Biochemist: The target is a PqqD family protein from a Bacteroidales bacterium: MTSIFNPDTIFQRQKEVVFTFLDHEIMLLNPQTGQYYSFNKVGAYIWELLAKPTSYNELIVSLQAKFDVEKEKCETDTKKFLTLLLDKHLIEIA

The starting nanobody is: QVQLQESGGGLVQAGGSLRLSCAASGRTSSLYAMGWFRQAPGKEREFVAAVYWIGGITYYADSVKGRFTISRDNAKNTVFLQMNSLKPEDTAVYYCAGNSGFGSDRYEENYDYWGKGTQVTVSS

The two are predicted to dock like this:
Amino acid sequence: MTSIFNPDTIFQRQKEVVFTFLDHEIMLLNPQTGQYYSFNKVGAYIWELLAKPTSYNELIVSLQAKFDVEKEKCETDTKKFLTLLLDKHLIEIA
Amino acid sequence: QVQLQESGGGLVQAGGSLRLSCAASGRTSSLYAMGWFRQAPGKEREFVAAVYWIGGITYYADSVKGRFTISRDNAKNTVFLQMNSLKPEDTAVYYCAGNSGFGSDRYEENYDYWGKGTQVTVSS
């Protein structure tokens, strides 16, 4: 299995995704499917970081600096979240 | 694994106040946010409030805004819910919960850890 979570792997938003922030959370809409996704402060922060193409390592460093979570947990959660965003066509590998 | 234990529930007259506490133990570094939910007899469990360990960002259900205040200690192991101007409709079992993921803090299905609950009863 090829790992997409090498430190230098670059992620970026799908440009067609519509989004809005509400009370520090984020709601995303895929206009092709009409499906909505709602994420908390942490998920919203990742989306903000992806305003520009951003490496996996940069995401982890930024999340650890922003939130008090251990590195192993942070990586597990972030990989799971990025996989979800990829599967839902909300982000892409650059 | 995180364990959560609520305390501070009880009987109070309408217009009164109570302060709930939730003690977190175990791998509390795995939590991004803590929240309170409540369940009145015969009703579904509903969101009350949430707070983040870092930055102290808070969220409230519309029904409690201005009356309830959620807060946390600096040691990242206790969350408080100060409940003022209590009404009979605030009567419920109050649950402390921990969100260790990125799903919205407003939905109970996104919380991985739960306390056993503490009863709050507001008499008229």

Structural biologist: All structures and binding effects here come from predictions, not laboratory measurements.

Biochemist: The first step is F to G at binder position 102, numbering sequentially along each chain. What does the phenylalanine touch?

Structural biologist: It sits in CDR3, against the target's V42, G43, I46, D77 and F81, and hydrogen-bonds backbone to backbone with N40. The mutation is computed to be strongly unfavorable, with no reliable binding pose. Glycine probably leaves this largely hydrophobic pocket empty and loosens the loop.

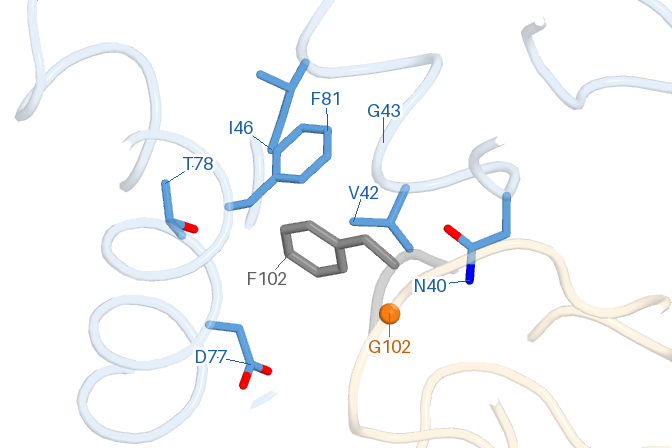
F to G at 102, overlaid on the parent's pose near target N40, V42 and F81, with the old side chain gray, the new residue orange and target residues blue. Each close-up shows one of several predicted models, with close polar atoms joined by dashes; only those that persist from model to model count as bonds in the text.

Biochemist: What about Y to N at position 59?

Structural biologist: This CDR2 tyrosine rests on the target's loop residues D23 and H24. The change is computed to be neutral, so the parent stays. Asparagine loses H24 but still touches D23 and hydrogen-bonds to its backbone, while binder I54 gains contact with target K66. The gains and losses may cancel.

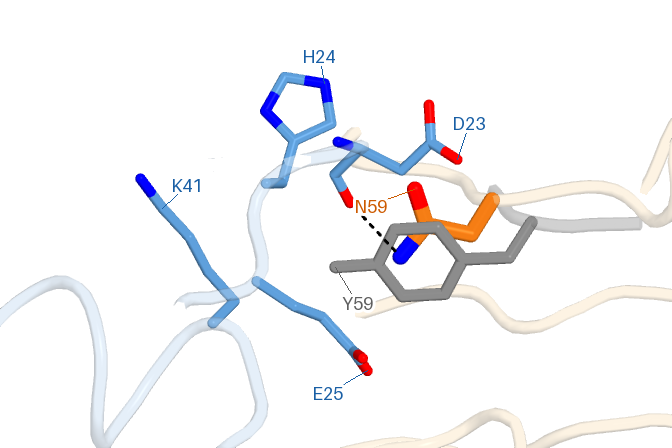
Y to N at 59, beside target D23, H24 and E25.

Biochemist: And F to E at position 102?

Structural biologist: That replaces the ring lying against target V42 and F81. The computed effect is very unfavorable, and the complex has no dependable pose. Burying a carboxylate among hydrophobic residues, near the target's acidic D77, is likely costly.

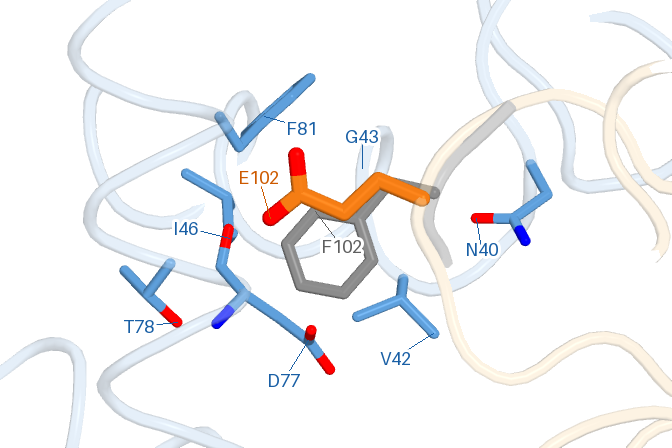
F to E at 102, overlaid on the parent's pose near target V42, D77 and F81.

Biochemist: How does R to P at position 106 fare?

Structural biologist: The CDR3 arginine forms salt bridges with target D23 and E25. Proline is computed to be highly unfavorable, leaving the binding mode uncertain. It removes the positive charge facing this acidic patch and restricts the backbone, and either could be responsible.

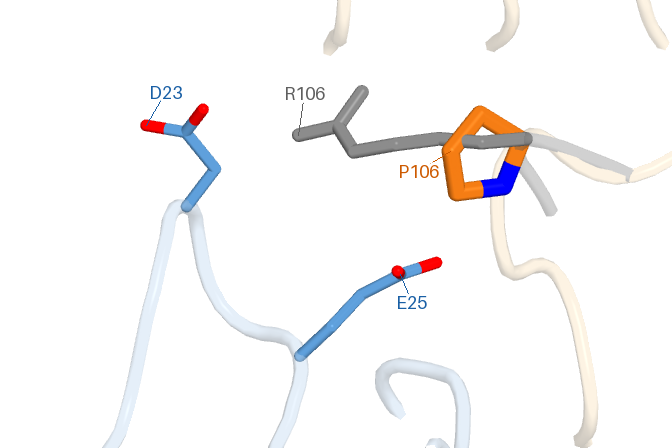
R to P at 106, overlaid on the parent's pose near target D23 and E25.

Biochemist: Next comes G to Y at position 101.

Structural biologist: This CDR3 glycine hydrogen-bonds to target N40 through its backbone. Tyrosine is computed to be strongly unfavorable, and no trustworthy pose emerges. The loop may need glycine's conformational freedom, or may lack room for a ring.

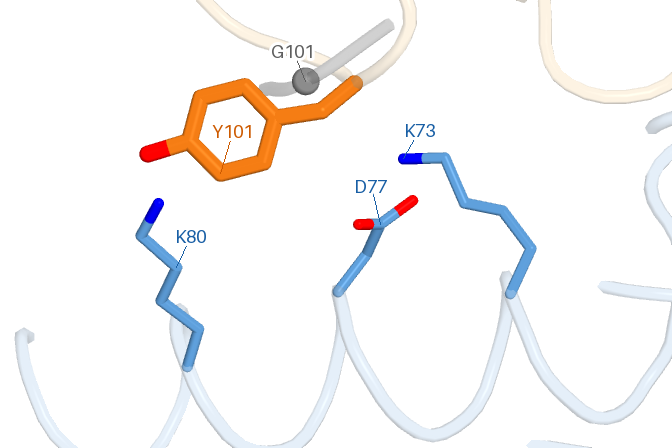
G to Y at 101, overlaid on the parent's pose near target K73, D77 and K80.

Biochemist: What happens with S to Y at position 100?

Structural biologist: The serine, also in CDR3, makes a backbone hydrogen bond to K73 on a target helix. The result is computed to be very unfavorable, without a convincing docked arrangement. A backbone bond needs no particular side chain, so I suspect the added bulk disturbs the loop.

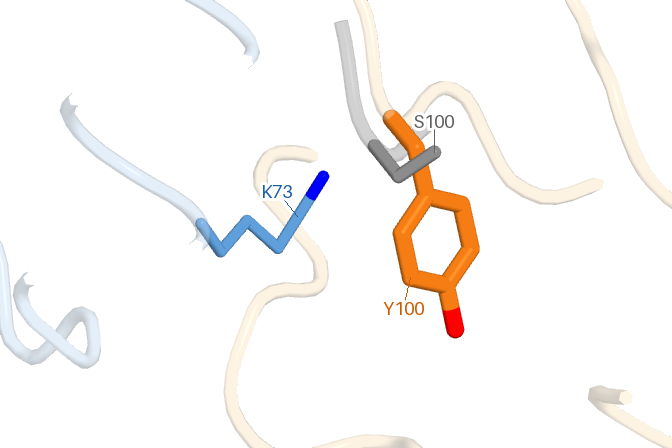
S to Y at 100, beside target K73.

Biochemist: And S to W at position 100?

Structural biologist: Starting from the same serine and its bond to target K73, tryptophan is also computed to be strongly unfavorable. The pose is again unreliable, consistent with large aromatics fitting poorly here.

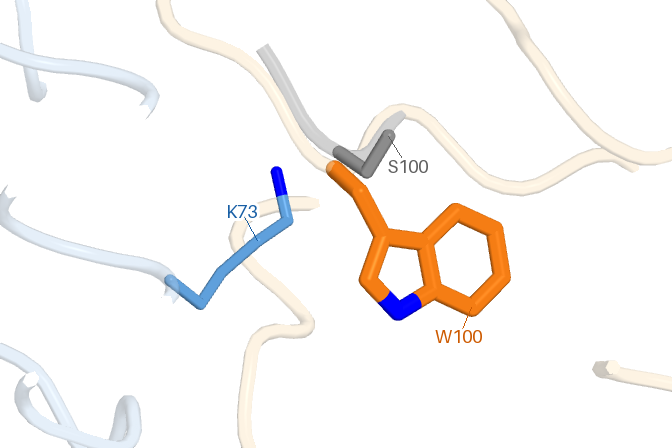
S to W at 100, overlaid on the parent's pose near target K73.

Biochemist: What does S to H at position 104 do?

Structural biologist: This CDR3 serine hydrogen-bonds to target E25 and lies against S38, both on strands. Histidine is computed to be highly unfavorable, and the nanobody cannot be placed with confidence. The ring may be too large for a spot where a small hydroxyl reaches E25.

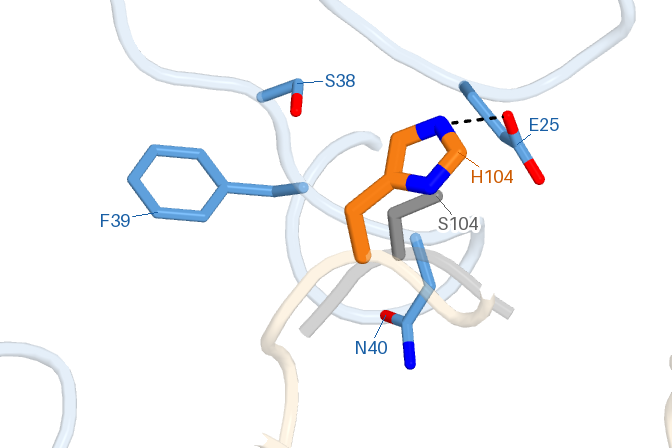
S to H at 104, beside target E25, S38 and N40.

Biochemist: What about F to L at position 102?

Structural biologist: The phenylalanine occupies the pocket lined by target V42, I46 and F81. Leucine is computed to be strongly unfavorable, yielding no credible pose. Hydrophobicity alone is apparently insufficient, and shape probably matters.

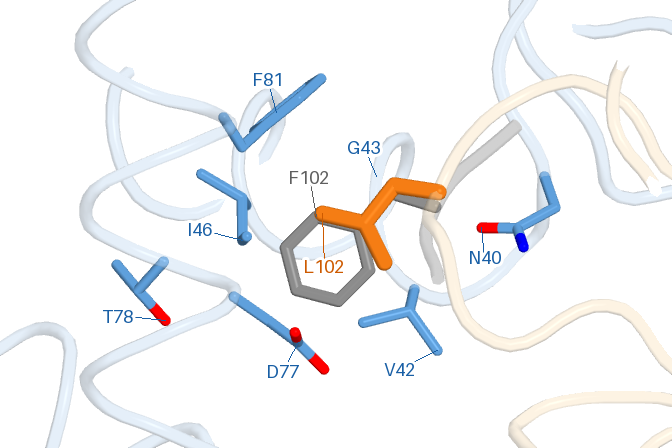
F to L at 102, among target V42, I46 and F81.

Biochemist: And F to V at position 102?

Structural biologist: Valine replaces the same ring against target V42 and F81, and the computed outcome is again very unfavorable. There is no reliable pose to inspect, but valine may be too short to fill the pocket.

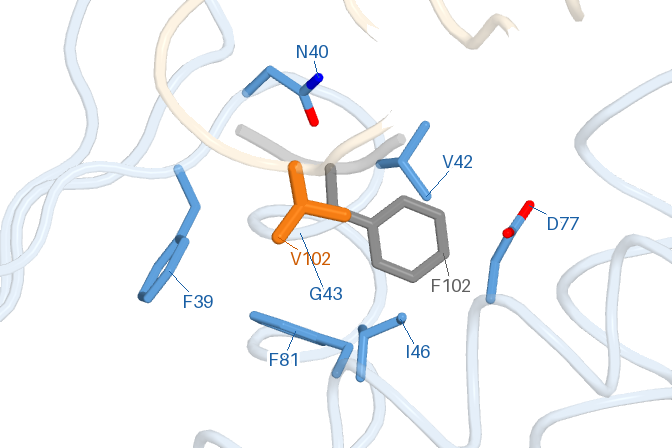
F to V at 102, among target F39, V42 and F81.

Biochemist: Now I to S at position 54.

Structural biologist: This CDR2 isoleucine contacts target F67 and D68, where a helix gives way to a loop. The mutation is computed to be favorable, and the variant becomes the parent. Serine keeps the F67 contact and hydrogen-bonds to the backbone of target K66. Binder Y59 meanwhile trades its H24 contact for a hydrogen bond to E25. A small polar residue may suit the exposed backbone at this helix end.

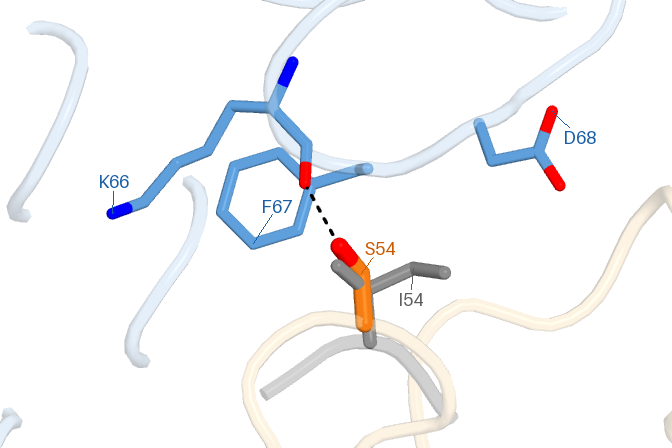
I to S at 54, beside target K66, F67 and D68.

Biochemist: How about S to I at position 29?

Structural biologist: That CDR1 serine only grazes target V69 and E70. Isoleucine is computed to be favorable and is carried forward with S54. It merely brushes target D68, V69 and E70. Binder Y59 regains H24, while the hydrogen bonds from S54 to K66 and Y59 to E25 disappear. These contacts do not explain the gain, and they suggest that the K66 bond is dispensable.

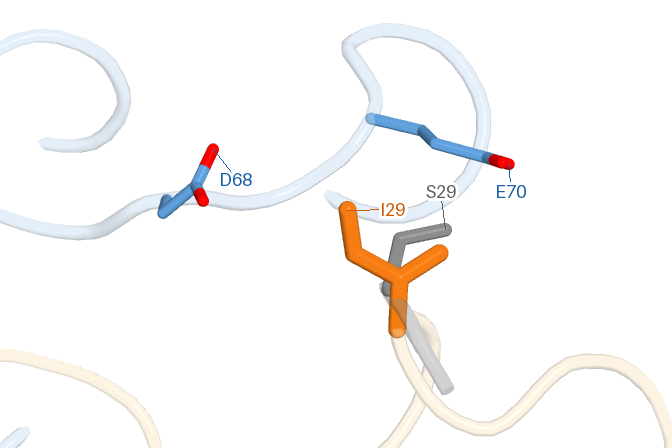
S to I at 29, beside target D68 and E70.

Biochemist: Then F to I at position 102?

Structural biologist: The ring still contacts target V42, G43, I46, D77 and F81. This step is computed to be strongly favorable, giving a new parent. Isoleucine keeps V42, G43, F81 and the backbone bond to N40, and exchanges I46 and D77 for F39 and L85. Binder Y32 leaves V69 for F67 and F81, Y59 adds E25, and S100 loses its bond to K73.

Isoleucine branches near the backbone like valine but reaches farther, which may let it fit the pocket with Y32 settling alongside. However, leucine and valine were introduced before the mutations at 29 and 54, so those comparisons are imperfect.

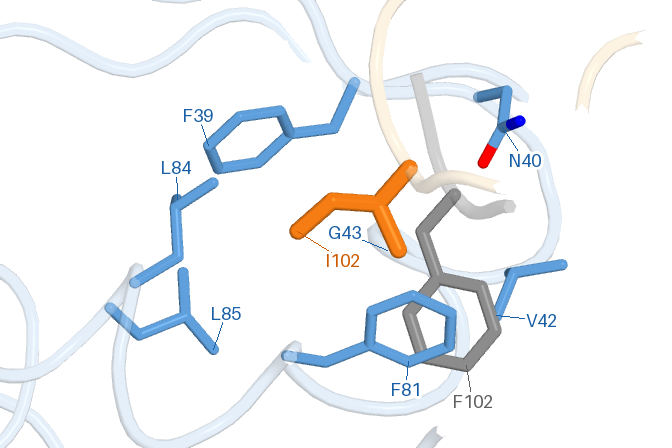
F to I at 102, among target F39, V42, F81 and L85.

Biochemist: What does I to V at position 102 do in this parent?

Structural biologist: The isoleucine touches target F39, V42, G43, F81 and L85. Shortening it is computed to be highly unfavorable, so I102 stays. Valine retains the N40 backbone bond, V42, G43 and F81, but misses F39 and L85, and binder Y32 loses F81. Isoleucine's extra carbon seems to supply the necessary reach.

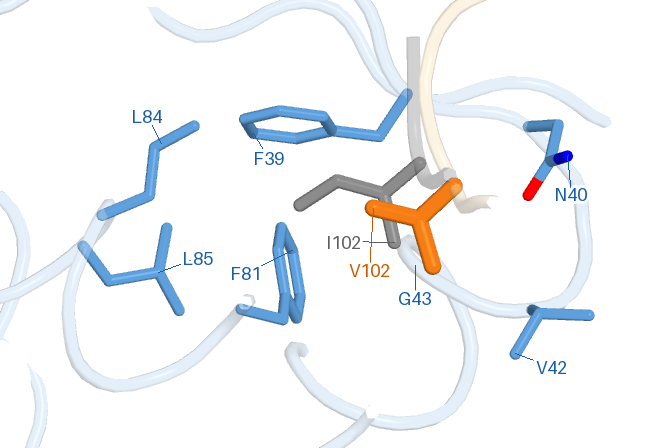
I to V at 102, among target F39, V42, F81 and L85.

Biochemist: And Y to H at position 52?

Structural biologist: This CDR2 tyrosine hydrogen-bonds to target N40 and the K41 backbone, and lies against K41 and F67. The computed effect of histidine is strongly unfavorable. It keeps only the packing against K41. Binder S54, Y59 and D105 also lose packing, although Y59 gains a bond to the target's D23 backbone. The shorter ring probably cannot reach the partners of the tyrosine hydroxyl.

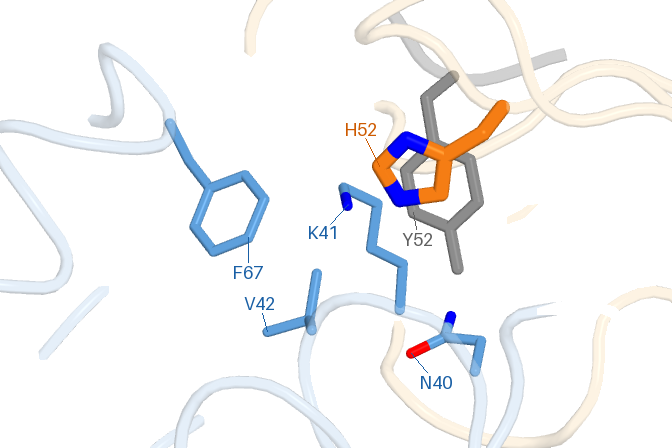
Y to H at 52, beside target N40, K41 and F67.

Biochemist: What about D to G at position 105?

Structural biologist: The CDR3 aspartate touches and hydrogen-bonds to target N40. Its backbone bonds to E25, though their negative charges sit close together. Glycine is computed to be very unfavorable, with no dependable pose. Losing the N40 interaction and loosening the loop likely outweigh any relief from repulsion.

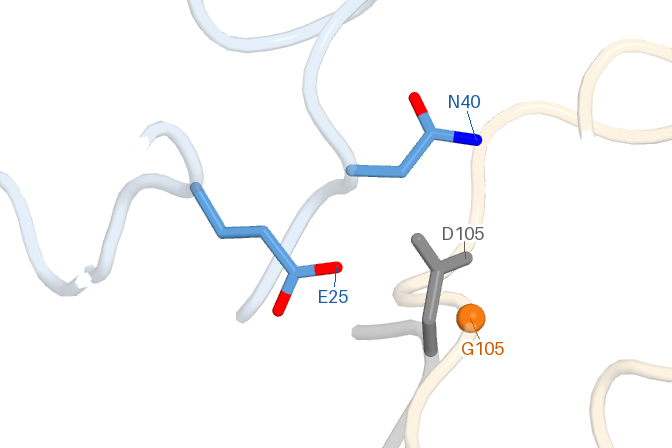
D to G at 105, overlaid on the parent's pose near target E25 and N40.

Biochemist: How does Y to N at position 32 fare?

Structural biologist: This CDR1 tyrosine nestles against target V42, F67, D77 and F81 and hydrogen-bonds to D77. Asparagine is computed to be strongly unfavorable, and the binding mode becomes uncertain. It is presumably too short and polar to cover that hydrophobic surface.

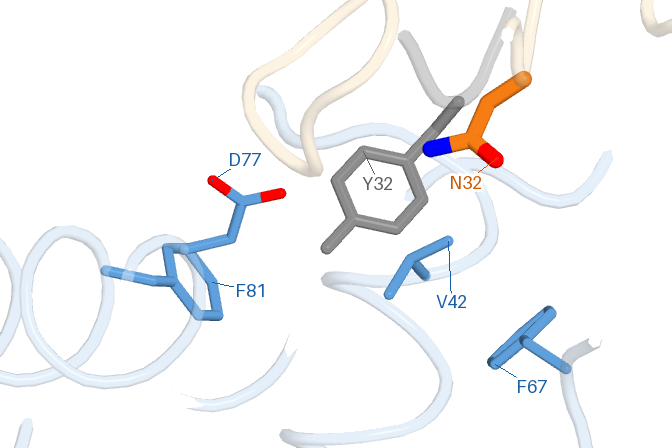
Y to N at 32, overlaid on the parent's pose near target V42, F67, D77 and F81.

Biochemist: And S to T at position 30?

Structural biologist: The CDR1 serine makes only glancing contact with target K73. Threonine is computed to be highly unfavorable. It rests against K73, which binder Y32 and S100 now engage too, and I102 picks up D77. But Y32 loses F81, I102 loses G43, and S104 loses a backbone bond with target S38. The added methyl may tilt the nanobody toward K73 and away from the pocket.

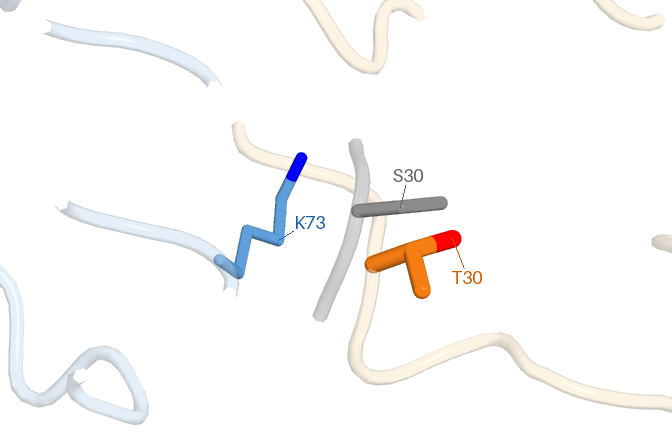
S to T at 30, beside target K73.

Biochemist: Which design is best overall?

Structural biologist: The one combining S to I at 29, I to S at 54 and F to I at 102. It is computed to be far more favorable than the start, with a confidently modelled interface.

Its sequence is: QVQLQESGGGLVQAGGSLRLSCAASGRTISLYAMGWFRQAPGKEREFVAAVYWSGGITYYADSVKGRFTISRDNAKNTVFLQMNSLKPEDTAVYYCAGNSGIGSDRYEENYDYWGKGTQVTVSS

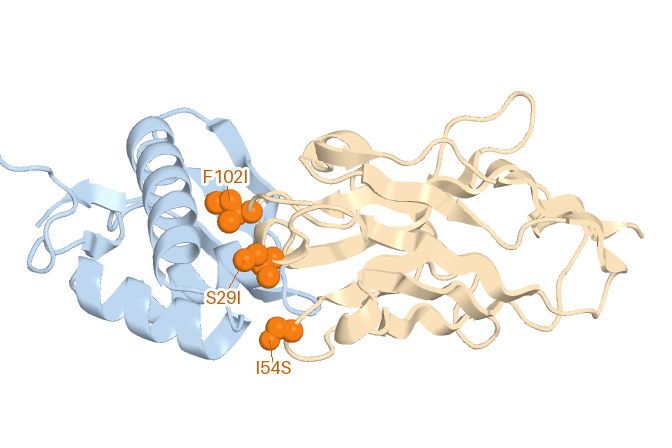
The final complex, with the target pale blue, the binder pale orange and the side chains that differ from the start as orange spheres.

Biochemist: So what does this target want from a binder?

Structural biologist: The predictions favor isoleucine at binder position 102, reaching target F39, V42, F81 and L85, with Y32 covering the neighboring hydrophobic surface and bonding to D77. They favor hydrogen bonds around target N40, from Y52, D105 and the backbone of binder residues 101 to 103. At the target's acidic D23 and E25, they favor a positive R106 and a small hydroxyl at 104. Toward the edge, serine at 54 and isoleucine at 29 are preferred, for less certain reasons, and 59 accepts tyrosine or asparagine.

They disfavor glycine, glutamate, leucine or valine at 102, bulky rings at 100, 101 and 104, shorter replacements for tyrosines 32 and 52, glycine at 105, proline at 106, and even an added methyl at 30.